Antibody Fv edits against a gammaproteobacterial cold-shock protein

The surface covered by this antibody Fv was a stretch of β-sheet with exposed aromatic side chains on a cold-shock protein from Gammaproteobacteria. It extended to a loop of acidic and small nonpolar residues and to a short helix.

Target: MATGVVKWFDDAVGTGLIIADEGGQDLFAHFRSICGDGSETLSKGQRVEFEIVHGPNGLQADLIRPLQDPLN

Starting design: VH: EVQLVQSGAEVKKPGSSVKVSCKASGYLFDFYIMHWVRQAPGQGLEWIGEIFDAFDYIKYNQKFKDRATLTVDKSTSTAYMELSSLRSEDTAVYYCARLEIDEEGRSSMVWGQGTLVTVSS VL: DIQMTQSPSSVSASVGDRVTITCKASQSIKTRLAWYQQKPGKSPKLLIYKASNLQSGVPSRFSDSGSGTDFTLTISSLQPEDFATYFCQQFKSRTRTFGGGTKVEIK

Predicted complex (target, then binder):
């Protein structure tokens, strides 16, 4: 499991980019890869965990979950 | 600038199929979704479905799911919409519309010129 | 499906008039609404995306407001090129739906 932050996400297209904490290329994010009740979206600056996979257009984030900050 | 050019008008008999093409040209961004929408004469817009080829994703309006097929040929930058078992009420102008998102999350939208499909006996 | 109800179905107006078009969703769509303009014989054109995000080349006389279920498109001072049909569209659901349209006609 990798971690990172959402660079941007567009609800109409259902896609966005994630900046991995480990560095490297920004990762594509698709709404179908967001874990939850199916109405989930992402927000700029949101902390997330995910798996890195290879997609048709490059590296993608899969199994995307919002991170809860236990200190808050 | 992106342009979408659709195939020409068609006249079809009930029960047949039609396949409308939508060729993208100009500066093409990798992140896009292609919508298909129709408009019957004097009527509003009706969404047929969308295809997001980069994620192997297709969603159909339930009304059309048994008759519509959306595909993309990446090598020619051409999207296709096929509608089978045509009826007279399928007479409409069919549009493709491309929504692109750049690396900064800025969106833009381009529509094809429309393809008139007339279904008559 | 989320139903979109537009009103009025048509409006007759003069150049310079303020025109207001409303769109009501059958359930909350938060801010996930787009507005389109369509002139006779032409393809639709996106005006406003994600509420309050004017598309490039769209005049500032176009604005929208609303959240949840009730949305408004406003043309602050109608110009000759604004006589067209306007549609709202929700994208909260992946099953996209349009409003029935509002035809803005010259008086």
């Amino acid at each position: 499991m990798a971690t990172g932050v959402v660079k941007w996400f567009d609800d109409a297209v259902g896609t966005g980019l994630i900046i991995a904490d480990e560095g490297g290329q920004d990762l594509f994010a698709h709404f179908r890869s967001i874990c939850g009740d199916g109405s989930e979206t992402l927000s700029k600056g949101q902390r997330v965990e995910f798996e890195i996979v290879h997609g048709p257009n490059g590296l993608q984030a899969d199994l995307i979950r919002p991170l809860q900050d236990p200190l808050n | 600038e992106v342009q979408l050019v659709q195939s020409g008008a068609e006249v079809k008999k009930p029960g047949s199929s039609v396949k409308v093409s939508c060729k993208a040209s100009g500066y093409l961004f990798d992140f896009y979704i292609m919508h298909w929408v129709r408009q019957a004469p004097g009527q509003g817009l009706e969404w047929i479905g969308e295809i997001f080829d980069a994620f192997d994703y297709i969603k159909y309006n339930q009304k059309f799911k048994d008759r519509a097929t959306l595909t993309v040929d990446k090598s020619t930058s051409t999207a296709y919409m096929e509608l089978s078992s045509l009826r007279s009420e399928d007479t409409a102008v069919y549009y493709c519309a491309r929504l692109e998102i750049d690396e900064e999350g800025r969106s833009s939208m381009v529509w094809g010129q429309g393809t008139l499909v007339t279904v008559s006996s | 499906d989320i139903q979109m109800t537009q009103s009025p179905s048509s409006v007759s107006a003069s150049v310079g008039d303020r025109v207001t078009i409303t769109c009501k969703a059958s359930q909350s769509i938060k801010t996930r609404l787009a507005w389109y303009q369509q002139k006779p014989g032409k393809s639709p054109k996106l005006l406003i995306y994600k509420a309050s995000n004017l598309q490039s080349g769209v005049p500032s006389r176009f604005s929208d407001s609303g959240s949840g279920t009730d949305f408004t498109l406003t043309i602050s001072s109608l110009q000759p090129e604004d006589f067209a049909t306007y549609f709202c569209q929700q994208f909260k659901s992946r099953t996209r739906t349009f409003g029935g349209g509002t035809k803005v006609e010259i008086k």

Numbering runs sequentially along each chain, and binder residues are marked VH or VL, while unmarked residues belong to the target. All structures and all gains or losses in binding were computed predictions, never checked by experiment.

At the start, VH Phe31, Phe52, Phe55 and Tyr57 covered the patch around Phe28, His30 and Phe31. VH Ile33, Leu99 and Ile101 gathered around Val13, while VL Lys50 and Arg32 formed salt bridges with Asp10 and Asp11, respectively. Each mutant was built from and compared with the parent, the best design up to that point.

VH Gly105→Trp with VL Phe91→Arg made the modelled interaction much weaker. The glycine had only grazed Trp8, and the phenylalanine had rested against Asp11 and Ala12. No reliable pose emerged, so added bulk in CDR-H3 and a charge replacing a packing ring both remained possible causes.

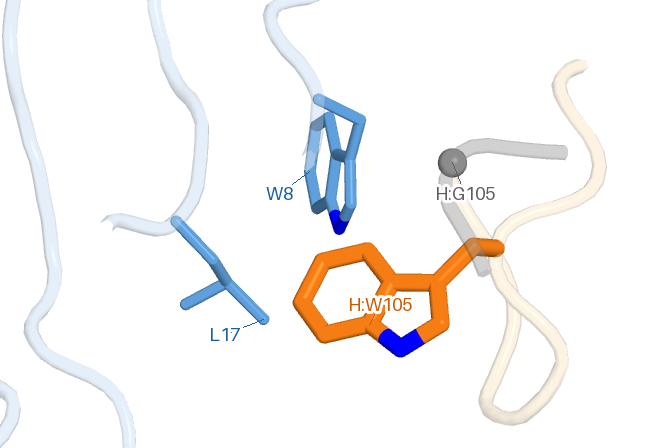
VH Gly105→Trp near Trp8 and Leu17, with the old side chain gray, the new one orange and target residues blue. These views use one predicted model apiece and draw its polar contacts as dashes; the text counts only contacts that most of the models share.

With VH Phe55→Leu and VL Lys50→Arg, the modelled interaction got weaker. The ring had touched Thr15, Phe28 and His30, and the lysine had paired with Asp10. The new contacts were uncertain, but since the edits preserved hydrophobicity and charge, shape probably mattered at one or both sites.

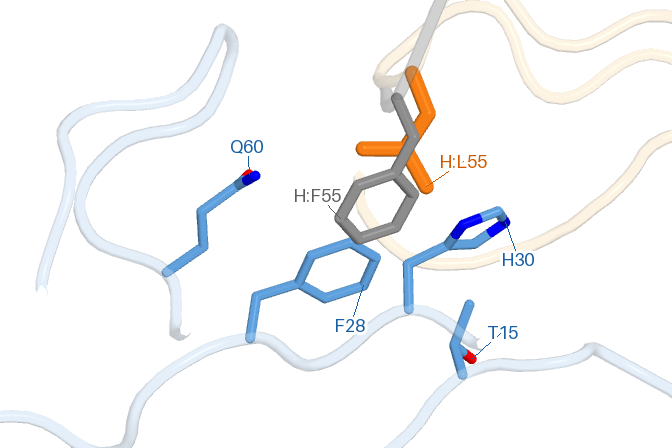
VH Phe55→Leu beside Thr15, Phe28, His30 and Gln60.

VH Tyr57→Gln plus VH Ile101→Glu greatly weakened the modelled interaction. The tyrosine had lain against Phe31 and Arg32, and the isoleucine against Trp8, Asp10 and Val13. The mutant could not be placed confidently. Both edits removed nonpolar surface, and the glutamate may also have been repelled by Asp10.

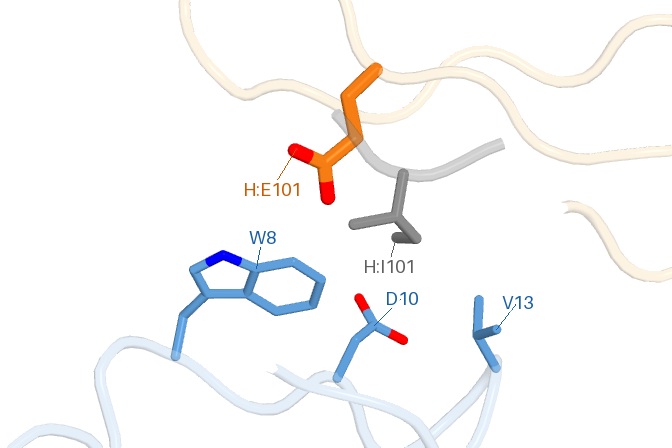
VH Ile101→Glu, overlaid on the parent's pose, with Trp8, Asp10 and Val13.

VL Arg32→Tyr made the modelled interaction stronger, and this mutant became the parent. The CDR-L1 position exchanged its salt bridge and packing with Asp11 for a hydrogen bond to Asp11 and packing against Ala12. Tyrosine may have suited this partly polar, partly nonpolar loop, although contacts also shifted elsewhere. VH Phe55 reached Ala29 and VL Arg94 bonded to the Asp11 backbone, while VH Phe52 left Val13, and VH Ile101 and VL Lys50 stopped packing against Asp10.

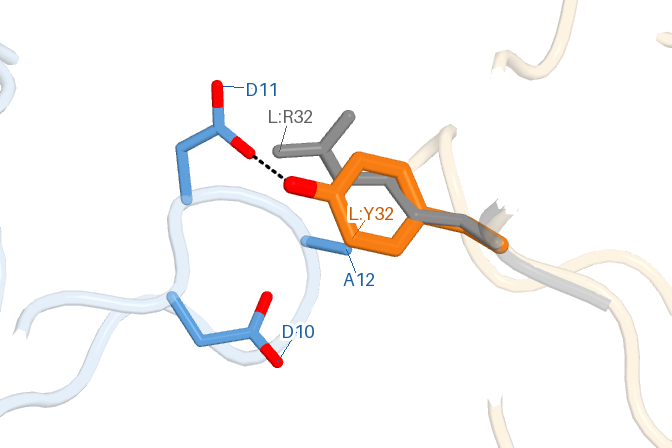
VL Arg32→Tyr with Asp10, Asp11 and Ala12, the old binder overlaid on the new pose.

After VH Asp53→Pro, the modelled interaction was far weaker. This CDR-H2 aspartate had only brushed Pro56, so its contacts did not explain the loss, and the mutant had no dependable pose. Proline may have distorted the loop carrying VH Phe52 and Phe55.

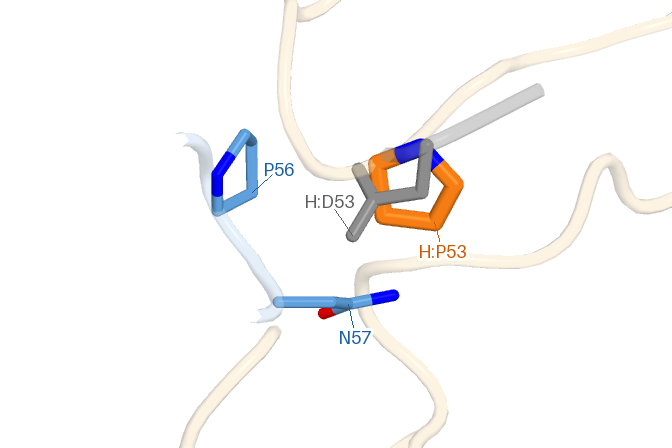
VH Asp53→Pro, overlaid on the parent's pose, near Pro56 and Asn57.

VL Arg94→His weakened the modelled interaction. From CDR-L3, the arginine had both hydrogen-bonded to the Asp11 backbone and leaned on Phe31. Histidine's placement was unresolved, but a shorter, mostly neutral side chain would plausibly struggle to do both.

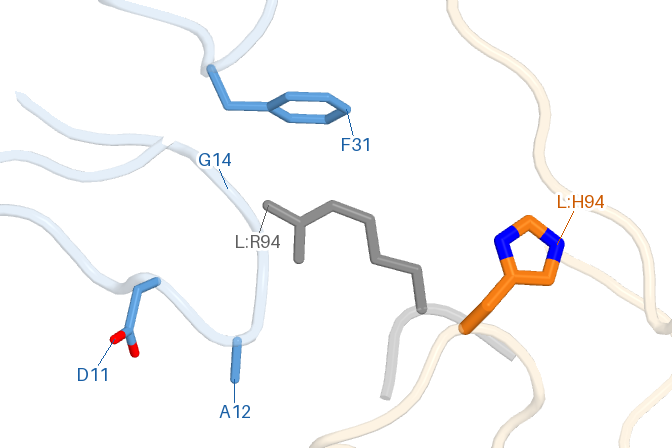
VL Arg94→His among Asp11, Ala12, Gly14 and Phe31.

Pairing VH Ile101→Thr with VH Asp102→Asn gave a weaker modelled interaction. The isoleucine had contacted Trp8 and Val13, whereas the aspartate had scarcely reached Trp8. Threonine offers less nonpolar surface, but with no trustworthy pose or single-edit comparison, that effect could not be separated from the lost charge.

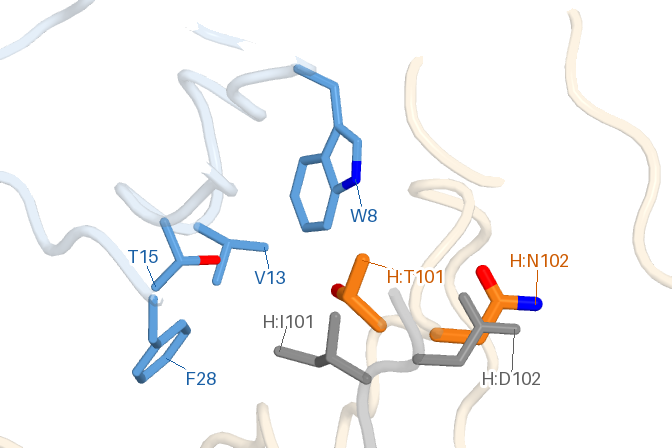
VH Ile101→Thr and VH Asp102→Asn with Trp8, Val13, Thr15 and Phe28.

VL Arg94→Leu left the modelled interaction weaker than the parent's. Leucine could in principle pack against Phe31, but its side chain cannot donate a hydrogen bond to the Asp11 backbone. Although the pose was uncertain, the result suggested that hydrophobicity alone was not enough here.

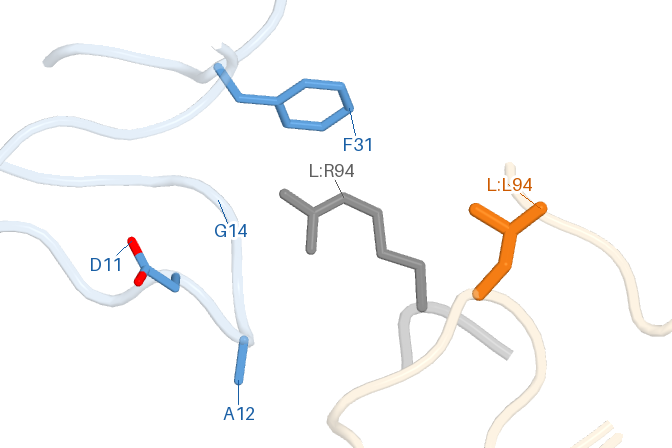
VL Arg94→Leu near Asp11, Ala12, Gly14 and Phe31.

When VL Tyr32→Trp was combined with VL Arg94→Tyr, the modelled interaction got weaker. Both original residues had hydrogen-bonded to Asp11, and they had touched Ala12 and Phe31, respectively. The bulky replacements may have fitted this loop poorly, though no firm pose showed how.

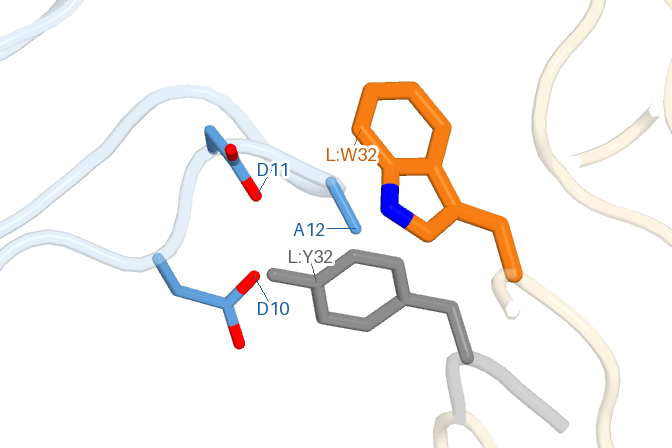
VL Tyr32→Trp beside Asp10, Asp11 and Ala12.

VH Met109→Asp weakened the modelled interaction sharply. The methionine had made no consistent target contact and the mutant lacked a reliable pose, so contacts offered no explanation. A charge near the base of CDR-H3 might have disturbed the packing that supported the loop.

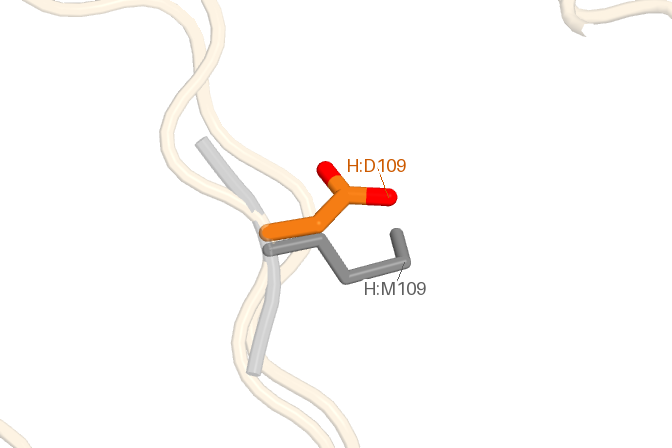
VH Met109→Asp, overlaid on the parent's pose, with no target residue close enough to draw.

The mutant carrying VH Phe31→Ile and VH Asp53→Pro had a much weaker modelled interaction. It gave up a ring that had lain on Phe28 and an aspartate at the fringe of Pro56, and its own contacts were unclear. The proline alone had already caused a large loss, so little could be concluded about the isoleucine.

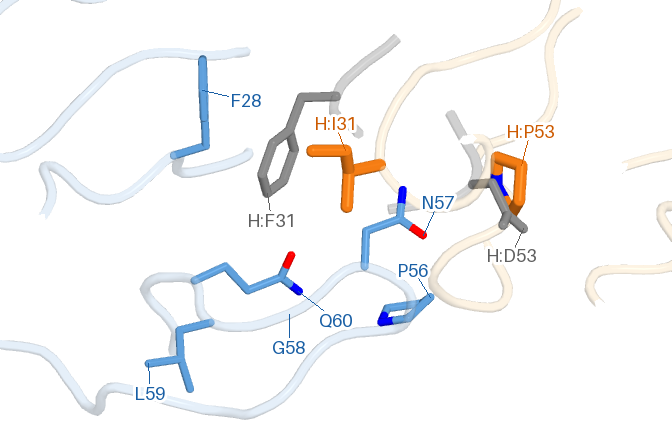
VH Phe31→Ile and VH Asp53→Pro, overlaid on the parent's pose, with Phe28 and Pro56 through Gln60.

VH Ala54→Gly together with VL Arg94→Tyr made the modelled interaction weaker. The alanine had lightly touched Pro56, Asn57 and Gln60, and the arginine had linked Asp11 and Phe31. No convincing pose was found. Losing that link would fit the other VL Arg94 mutants, though glycine may also have loosened CDR-H2.

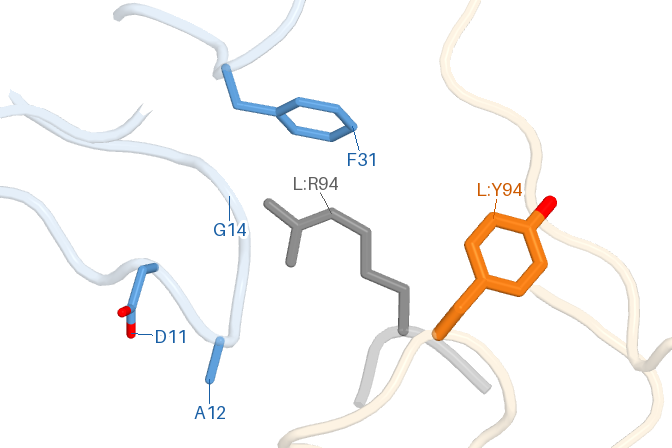
VL Arg94→Tyr, overlaid on the parent's pose, with Asp11, Ala12, Gly14 and Phe31.

With VH Phe31→Arg and VH Asp53→Asn, the modelled interaction became far weaker. What replaced the packing against Phe28 and the faint touch on Pro56 could not be established. The cause might have been the missing ring, a structural role for the aspartate, or both.

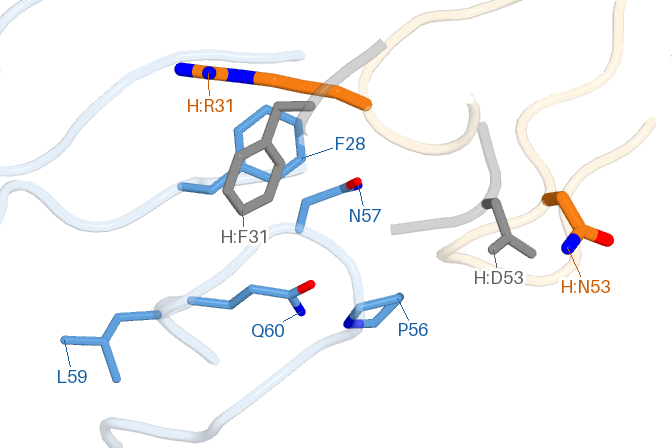
VH Phe31→Arg and VH Asp53→Asn near Phe28, Pro56, Asn57, Leu59 and Gln60.

VH Gly105→Tyr produced a much weaker modelled interaction. Glycine had made only glancing contact with Trp8, and the tyrosine could not be located with confidence. As the earlier tryptophan mutant also suggested, this position may have lacked room for a ring or needed glycine's backbone freedom.

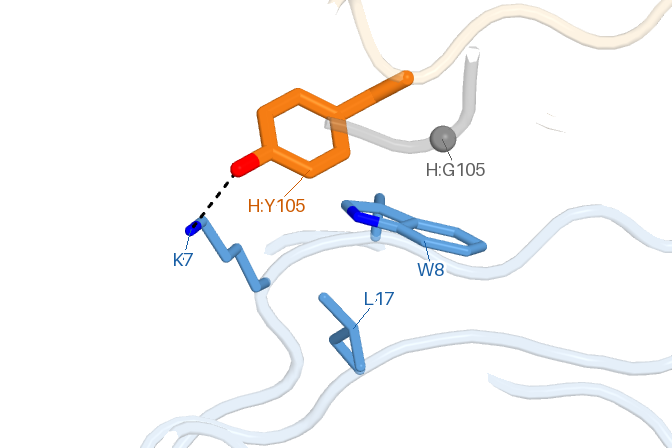
VH Gly105→Tyr beside Lys7, Trp8 and Leu17.

VH Asp30→Asn with VH Arg106→Pro made the modelled interaction much stronger, and both edits passed into the parent. The asparagine kept the aspartate's backbone hydrogen bond to Asn57. The proline settled against Asp10 and Val13, whereas the arginine had held no steady contact. VH Phe31 also gained packing against Asn57, while VL Tyr32 lost its hydrogen bond to Asp11. Proline may have added packing and stiffened CDR-H3, but neither edit was tested alone.

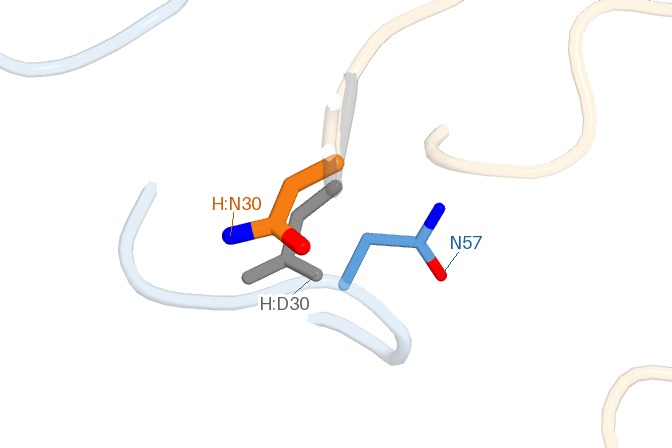
VH Asp30→Asn next to Asn57.

Combining VH Met109→Pro with VL Phe91→Tyr left the modelled interaction far weaker. The methionine had no lasting target contact, the phenylalanine had rested on Ala12, and the mutant's pose was unresolved. Proline could have bent the base of CDR-H3, or the added hydroxyl could have crowded Ala12.

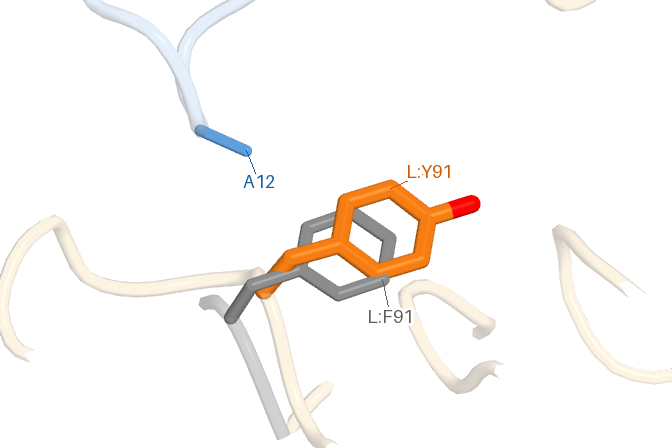
VL Phe91→Tyr, overlaid on the parent's pose, with Ala12.

The best design overall carried VL Arg32→Tyr, VH Asp30→Asn and VH Arg106→Pro. Its modelled interaction was much stronger than the starting design's, and its interface was predicted with confidence.

Final design: VH: EVQLVQSGAEVKKPGSSVKVSCKASGYLFNFYIMHWVRQAPGQGLEWIGEIFDAFDYIKYNQKFKDRATLTVDKSTSTAYMELSSLRSEDTAVYYCARLEIDEEGPSSMVWGQGTLVTVSS VL: DIQMTQSPSSVSASVGDRVTITCKASQSIKTYLAWYQQKPGKSPKLLIYKASNLQSGVPSRFSDSGSGTDFTLTISSLQPEDFATYFCQQFKSRTRTFGGGTKVEIK

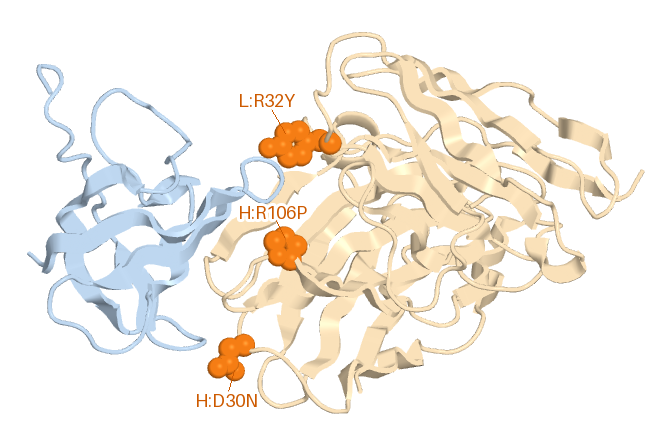
The whole final complex, with the target pale blue, the binder pale orange and side chains that differ from the start as orange spheres.

Against this target, the predictions favored aromatic side chains at VH 31, 52, 55 and 57 over the patch from Phe28 to Arg32. They also favored nonpolar cover for the loop, with VH Ile33 and Pro106 on Val13 and VL Tyr32 and Phe91 on Ala12. Backbone hydrogen bonds joined VH Asn30 to Asn57, VH Glu103 to Trp8 and VL Arg96 to Ala12, while salt bridges joined VL Lys50 to Asp10 and VH Glu104 to Lys7. Arginine was preferred at VL 94, where it ultimately engaged the Asp11 backbone, Phe31 and Glu40. Asp11 itself needed no salt bridge.

Single edits argued against histidine or leucine at VL 94, proline at VH 53, a large ring at VH 105 and an acid at VH 109. Paired edits suggested, less firmly, keeping VH 101 nonpolar. The predictions thus favored preserving both the contact residues and several loop residues that hardly met the target.